# Side-chain replacements in a minibinder against CheW

The target is the bacterial chemotaxis protein CheW.

Target sequence: MVSDAFLRDSGRLSPGASGRGREEQFLRFYLEPDTKVMLPVSQLTEVLTIPLGQIIPIPHMPSWVMGVYNWRGEILWMVDLGQLFGLTSWAQLSLKSSVYKAFVLRAAGNSPEAKKQALGLVISRVEDIEWCDPAAIQSPPAAAVEAGLAPFLRGFWVKPDGDIIVTLDGEAIMAAMPQSGTIELMTVTASCSTS

Starting binder sequence: DSNIKIKVGGITYSLDNPDKILEELQKQGYSKEELADVAYVVNVYKEERAKENPDLKDLLIIAWLISLQIKKLIKKRQ

Backbone model:
């Protein structure tokens, strides 16, 4: 049973009833009016509503990295998933809105390091829960996906009704994030002074 | 054979003859250089369809990827 309380402005994401055998819960959402994507509910912790202007841009980041947001007194990196796909930017999608909608993605596991790793994913709108057998998620044939996007895709789910939902690789997105980029910038400066 | 269609920017493109997608985009004013990424994925679709046992789900995914490339093409003209 899908829970209506699942998608709230500041609420926590709650998995519904037990899965249907091998099926798992995924959250479906849109990056733009007709681009459907999904992520496992188990990787998502809460939904944020962020006033425009509260994401602080950081220079020298990939175009899909929006910047940082003060989340509960901690730094949360914010990414534009539409920009990752090369689609209309969140800025153009948010012209009719005073806020961003975002999910908090967390690293798998219970280690202190995993619990500290979080990422804000800006989306155009939130939709619904899908029950999907992970074995039904398939990769595209050959190298049909461009190299800049392919590492961030878990795959594609062709639903029984013919609809297609892109499944993102949340771990890959987090692995590409600023800690590597920020460390790289600072490390390059420091390494130039070694002897 | 499936009659796969994709809709982008209010225009519907049929995959019955995938090369007509490129012809239609050329009529809209896109150069061969601008169409390179679309043409590449159109060829991936043609290769899959030409297989002895084409996978319908793979054809649908590749068609969706063609639509993604067309969306990106249109956005570049903003």
């Amino acid at each position: 049973m899908v829970s209506d309380a699942f998608l709230r402005d500041s609420g926590r994401l709650s998995p519904g009833a037990s899965g249907r055998g091998r099926e798992e819960q995924f959250l479906r959402f849109y990056l733009e009016p007709d681009t459907k994507v999904m992520l496992p509910v188990s990787q998502l912790t809460e939904v944020l509503t962020i006033p425009l202007g509260q994401i602080i841009p950081i220079p020298h980041m990939p175009s899909w990295v929006m910047g940082v947001y003060n989340w509960r007194g901690e730094i949360l990196w914010m990414v534009d998933l539409g920009q990752l796909f090369g689609l209309t930017s969140w800025a153009q999608l948010s012209l009719k809105s005073s806020v961003y909608k975002a999910f908090v993605l967390r690293a798998a596991g219970n280690s202190p390091e995993a619990k500290k790793q979080a990422l804000g994913l800006v989306i155009s709108r939130v939709e619904d829960i899908e029950w999907c057998d992970p074995a039904a998620i398939q990769s595209p044939p050959a190298a049909a996906v461009e190299a800049g996007l392919a590492p961030f895709l878990r795959g594609f789910w062709v639903k029984p009704d013919g609809d297609i939902i892109v499944t993102l690789d949340g771990e890959a997105i987090m692995a590409a994030m600023p800690q590597s980029g920020t460390i790289e910038l600072m490390t390059v400066t420091a390494s130039c002074s070694t002897s | 054979d499936s009659n796969i269609k994709i809709k982008v920017g209010g225009i519907t493109y049929s995959l019955d003859n995938p090369d007509k997608i490129l012809e239609e985009l050329q009529k809209q004013g896109y150069s061969k250089e601008e169409l390179a990424d679309v043409a590449y994925v159109v060829n991936v679709y043609k290769e899959e369809r030409a297989k002895e046992n084409p996978d319908l789900k793979d054809l649908l995914i590749i068609a969706w990827l063609i639509s993604l490339q067309i969306k990106k093409l249109i956005k570049k003209r903003q």

All structures and binding effects described here come from computation, not from measurement.

## 1. S67R/Q69K

Both replacements lie in the binder's third helix, where S67 has no steady target contact and Q69 hydrogen-bonds to target E146. Predicted binding is stronger, and the mutant becomes the working design.

R67 reaches the backbone of target D34 with a hydrogen bond, and K69 forms a salt bridge with E146. Long, positive side chains probably suit these acidic sites, although either replacement could account for the gain.

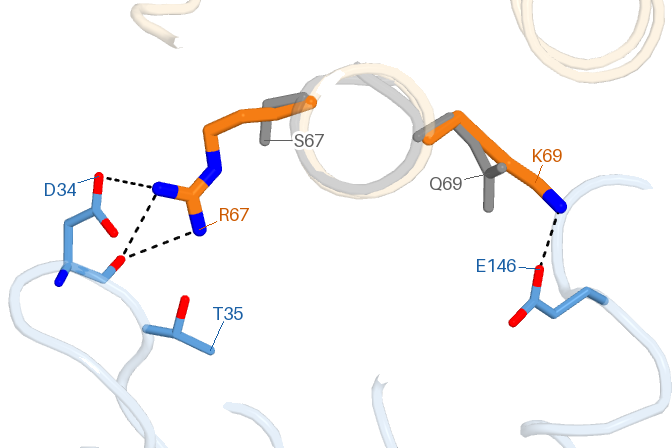
S67R/Q69K near target D34, T35 and E146, with old side chains in gray, new ones in orange and target residues in blue. Dashes in these pictures mark polar contacts in a single prediction; the text follows the consensus of the predictions, so the two can differ.

## 2. K71A

Binder K71, in the third helix, packs against target E32 and L87, forms a salt bridge with E32 and hydrogen-bonds to T35. The mutant is expected to be a weaker binder, so K71 stays.

A71 makes no steady contact, and binder R67 loses its bond to target D34. Binder W64 gains packing on target T35, but this apparently cannot make up for the lysine's reach and charge.

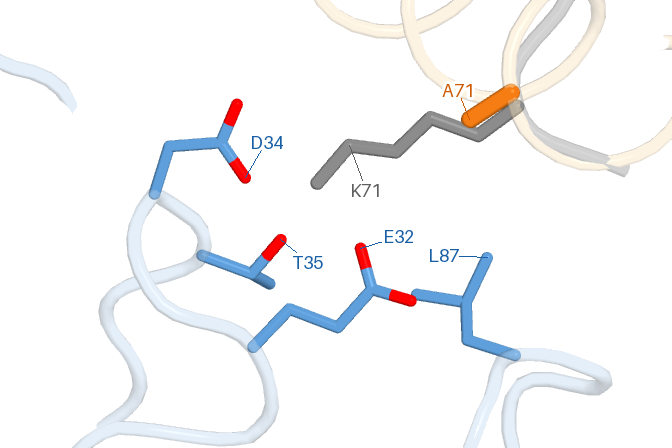
K71A beside target E32, D34, T35 and L87.

## 3. K71E/K72W

This mutant changes K71, the partner of target E32, and neighbouring K72, which packs on target G86 and forms a salt bridge with E146. The pair is predicted to be severely damaging and is dropped.

E71 touches only target P33, while W72 packs on G86 and hydrogen-bonds to its backbone. Both salt bridges disappear, and binder D37 now lies near the like-charged target E146. Losing positive charge along an acidic surface is a plausible cause.

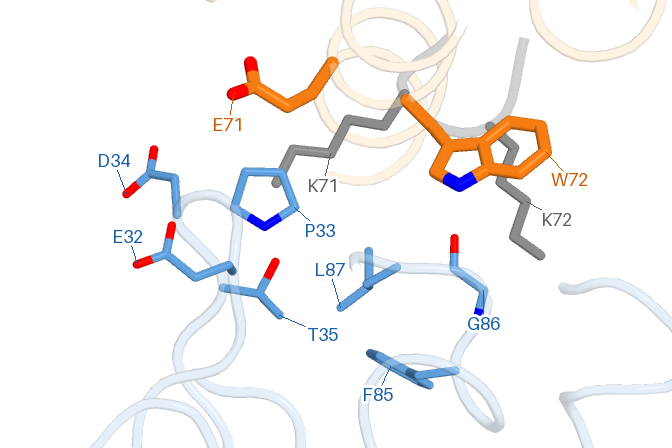
K71E/K72W with target E32, P33, D34, T35, F85, G86 and L87.

## 4. K57E/K72I

Early in the binder's third helix, K57 packs on target Q138 and V158; further along, K72 pairs with target E146. Predicted binding is much weaker, and both lysines remain.

E57 preserves the packing and adds a hydrogen bond to Q138, whereas I72 only grazes target F85, G86 and L87. Isoleucine may give up the salt bridge without supplying useful packing, but a cost from E57 cannot be excluded.

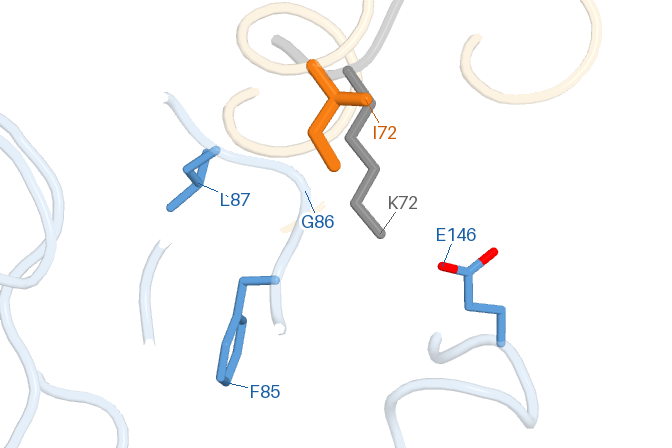
K72I near target F85, G86, L87 and E146.

## 5. W64L/K75T

Binder W64 rests on the target's hydrophobic strand residues F156, I164 and V166. K75, near the binder's C-terminus, hydrogen-bonds to target Q83 and the L87 backbone and packs on L87 and T88. A weaker binder is expected, and the working design stands.

L64 no longer reaches V166, T75 retains only packing on L87, and binder K71 loses its bond to target T35. The smaller side chains probably cover less of the target, though their effects are not separated.

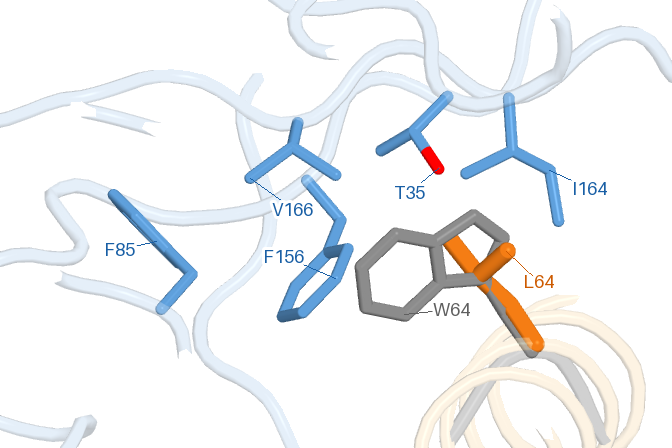
W64L with target T35, F85, F156, I164 and V166.

## 6. K72W

Binder K72, which contacts target G86 and E146, is now replaced alone. The change is predicted to be tolerated, with no clear gain, and is not adopted.

W72 packs on target F85, G86, E146 and L149 and hydrogen-bonds to the F85 backbone. This broader contact seems to offset the lost salt bridge. The result points to K71E, alone or in combination, as the liability in mutant 3.

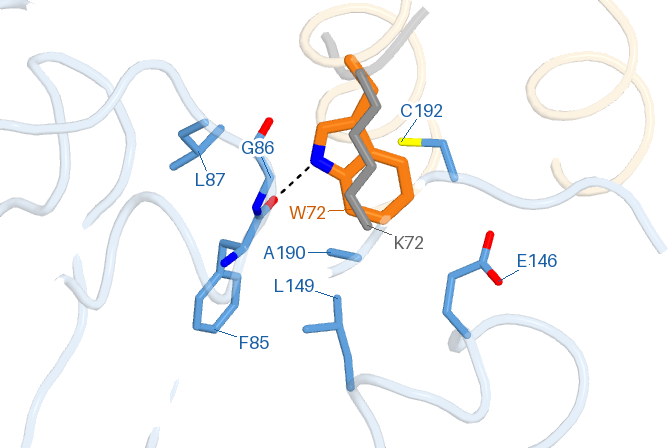
K72W with target F85, G86, L87, E146 and L149.

## 7. D58G/R67D

In the binder's third helix, D58 hydrogen-bonds to target Q138 and packs on P141, while R67 bonds to the backbone of target D34. Predicted binding is far weaker, and the mutant is set aside.

The model finds no reliable bound arrangement, so new contacts cannot be assigned. Glycine removes a side chain and may loosen the helix, while aspartate at 67 could repel target D34.

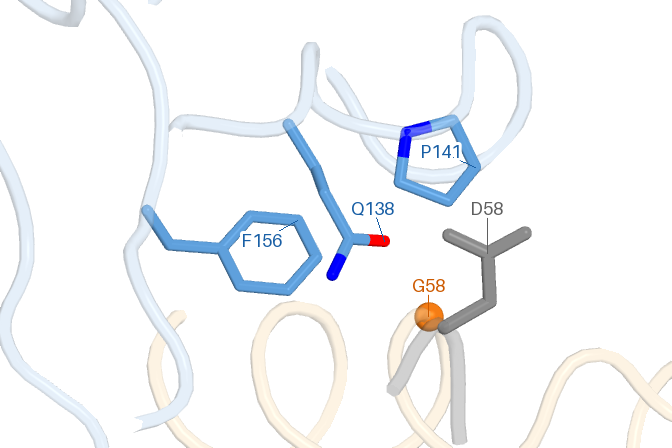
D58G with target Q138, P141 and F156.

## 8. I61T/L68Y

Binder I61 nestles among target Q138, P140, P141, F156 and V158, and L68, two helical turns later, touches target L87. These replacements are predicted to be highly damaging, and neither is kept.

The mutant's placement on the target is uncertain. Threonine may be too small and polar for the largely nonpolar site around 61, or tyrosine too bulky at 68.

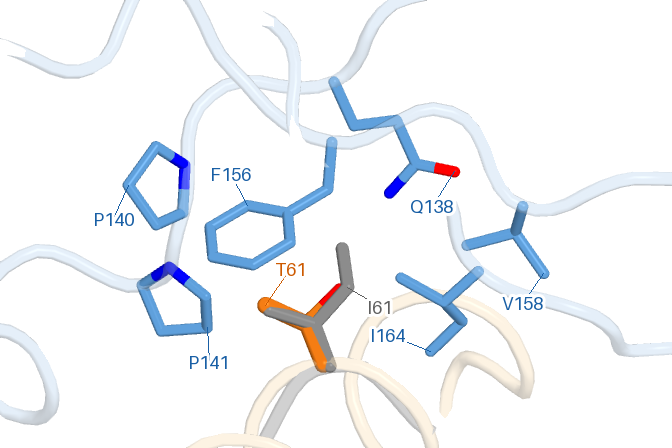
I61T, laid onto the earlier design's pose, with target Q138, P140, P141, F156, V158 and I164.

## 9. L60V/I61Y

Binder L60 only brushes target V158 and I164, next to the extensively packed I61. The mutant is expected to be a much weaker binder and is not carried forward.

V60 gains packing on target F156, V158 and I164, but Y61 keeps only P141 and F156 as partners. Binder I62 also loses target P141, and binder L65 loses target F156. The large ring may fit poorly and displace its neighbours.

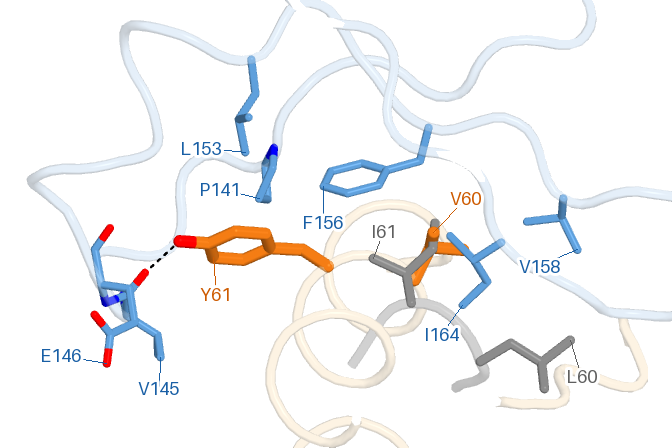
L60V/I61Y with target P141, V145, F156, V158 and I164.

## 10. I61V/K71E

This mutant changes binder I61, packed between the target's prolines and F156, and binder K71, paired with target E32. Predicted binding is again far weaker, leaving the working design unchanged.

No dependable pose emerges. K71E, shared with mutant 3, plausibly sets negative charge against target E32 and D34, so the result does not establish whether valine alone would serve at 61.

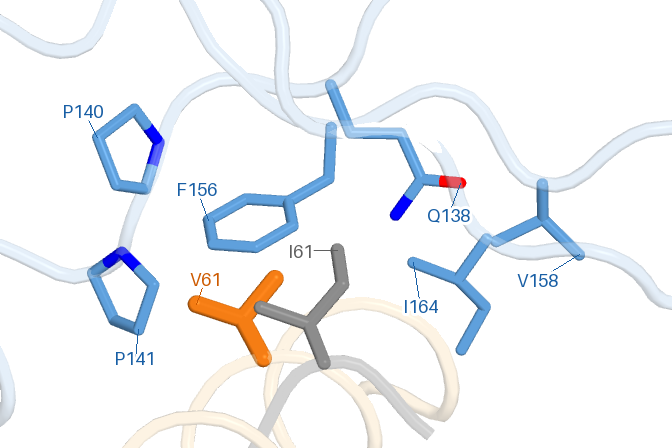
I61V with target Q138, P140, P141, F156, V158 and I164.

## 11. Y40F/K69A

Y40, in the binder's second helix, packs on target A143, and K69 forms a salt bridge with target E146. The combination is predicted to be very damaging and is discarded.

F40 makes only glancing contact with target A143 and A144, and A69 has no steady partner. Binder V44 gains packing on A144, but binder D37 sits near target E146. Lost charge pairing and looser packing at 40 could both contribute.

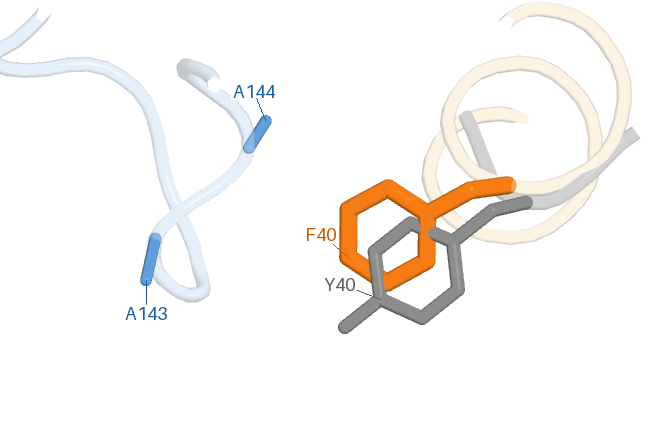
Y40F beside target A143 and A144.

## 12. D55F/K75E

Binder D55, in the loop before the third helix, lightly touches target Q138, while K75 engages target Q83, L87 and T88. A much weaker binder is expected, so both original residues stay.

F55 finds no steady contact, and E75 hydrogen-bonds to target T88 and its backbone. Among other shifts, binder I61 loses target P141 and binder K71 loses its bond to target T35. These contacts do not single out a cause.

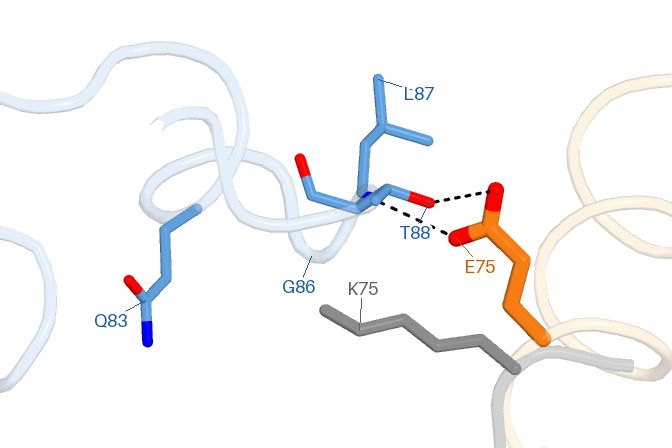
K75E with target Q83, G86, L87 and T88.

## 13. L65F

Binder L65, midway along the third helix, packs on target A144, V145 and F156. The replacement is predicted to be advantageous, and this mutant becomes the working design.

F65 keeps those partners and adds target P140. Binder V44 also gains packing on A144, and binder K75 bonds to the backbone of target G86. The aromatic ring probably fills this hydrophobic site more completely than leucine.

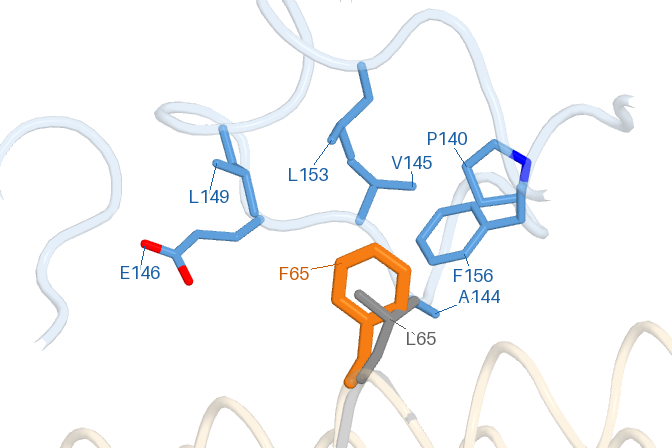
L65F among target P140, A144, V145, L149, L153 and F156.

## 14. K57S/F65I

Binder K57 packs on target Q138 and V158, and F65 spans target P140, A144, V145 and F156. Predicted binding is much weaker, and K57 and F65 are retained.

S57 hydrogen-bonds to Q138 and still touches V158, while I65 loses P140 and V145. Binder Y40 loses a bond to the target A143 backbone, and binder V44 loses its packing on A144. An underfilled site at 65 would fit mutant 13, although K57S may share the cost.

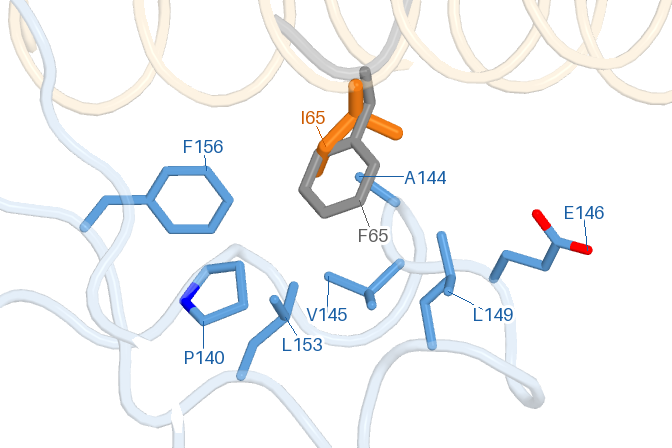
F65I among target P140, A144, V145, L149, L153 and F156.

## 15. K75E

In the working design, binder K75 hydrogen-bonds to the backbones of target G86 and L87 and packs on L87. Predicted binding is essentially unchanged, and the replacement is not adopted.

E75 instead packs on and hydrogen-bonds to target T88, which may compensate for the lost bonds and its proximity to the like-charged target E32. This casts suspicion on D55F in mutant 12, although that mutant lacked F65.

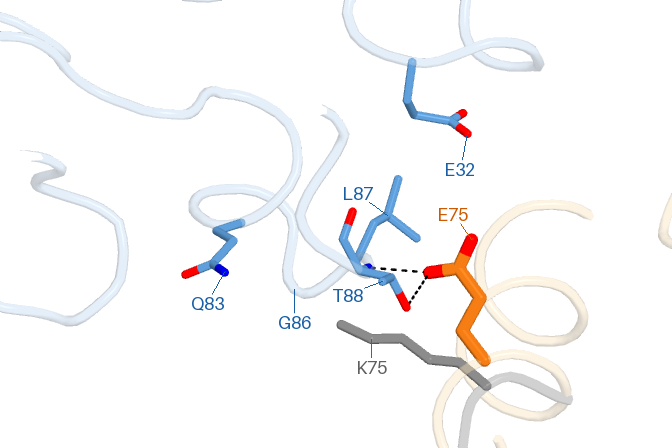
K75E with target E32, Q83, G86, L87 and T88.

## 16. I62V/K72W

In the binder's third helix, I62 packs on target P141 and A144, and K72 contacts target G86 and E146. The mutant is expected to be a stronger binder and becomes the working design.

V62 keeps both partners, and W72 makes the same contacts as in mutant 6. Binder E48 gains packing on target P141, while binder L68 loses target L87. Valine may allow a closer fit, but K72W was tested alone only before L65F, so neither replacement can be given the credit.

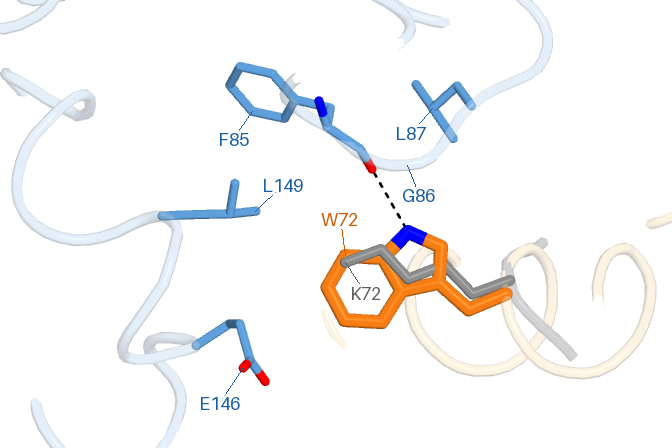
K72W with target F85, G86, L87, E146 and L149.

## Final design

The best design carries I62V/L65F/S67R/Q69K/K72W. Its predicted binding is far stronger than that of the starting design, and its interface is modelled with confidence.

Final binder sequence: DSNIKIKVGGITYSLDNPDKILEELQKQGYSKEELADVAYVVNVYKEERAKENPDLKDLLIVAWFIRLKIKWLIKKRQ

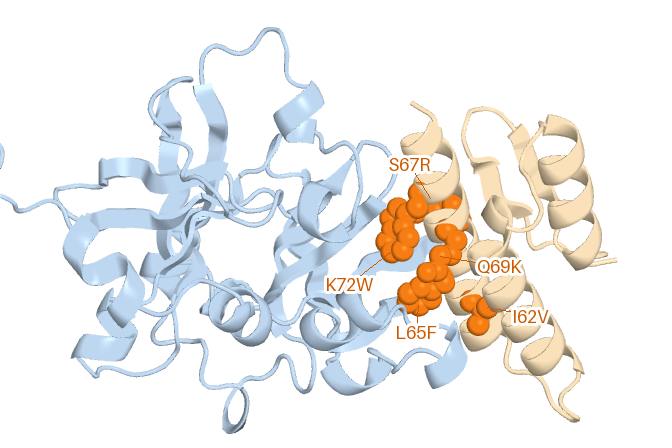
The final complex, with the target in pale blue, the binder in pale orange and side chains that differ from the start as orange spheres.

## What the predictions favor against CheW

The binder's third helix carries most of the interface. The predictions favor a hydrophobic core of I61, W64 and F65 around target F156, with the clearest single gain coming from phenylalanine at 65. Binder D58 and V62 meet target P141, K57 packs on target Q138 and V158, and Y40 and V44 add second-helix contacts at target A143 and A144.

Beside this core, long positive side chains are favored: binder R67 and K71 at target D34 and E32, and binder K69 at target E146. Binder position 72 accepts lysine or a broadly packing tryptophan, and 75 accepts lysine or glutamate.

The predictions argue most directly against shortening K71. They also disfavor acidic residues at 67 or 71, alanine at 69, smaller side chains at 64 or 65, and replacing I61 or D58, although these warnings all rest on mutants with a second replacement.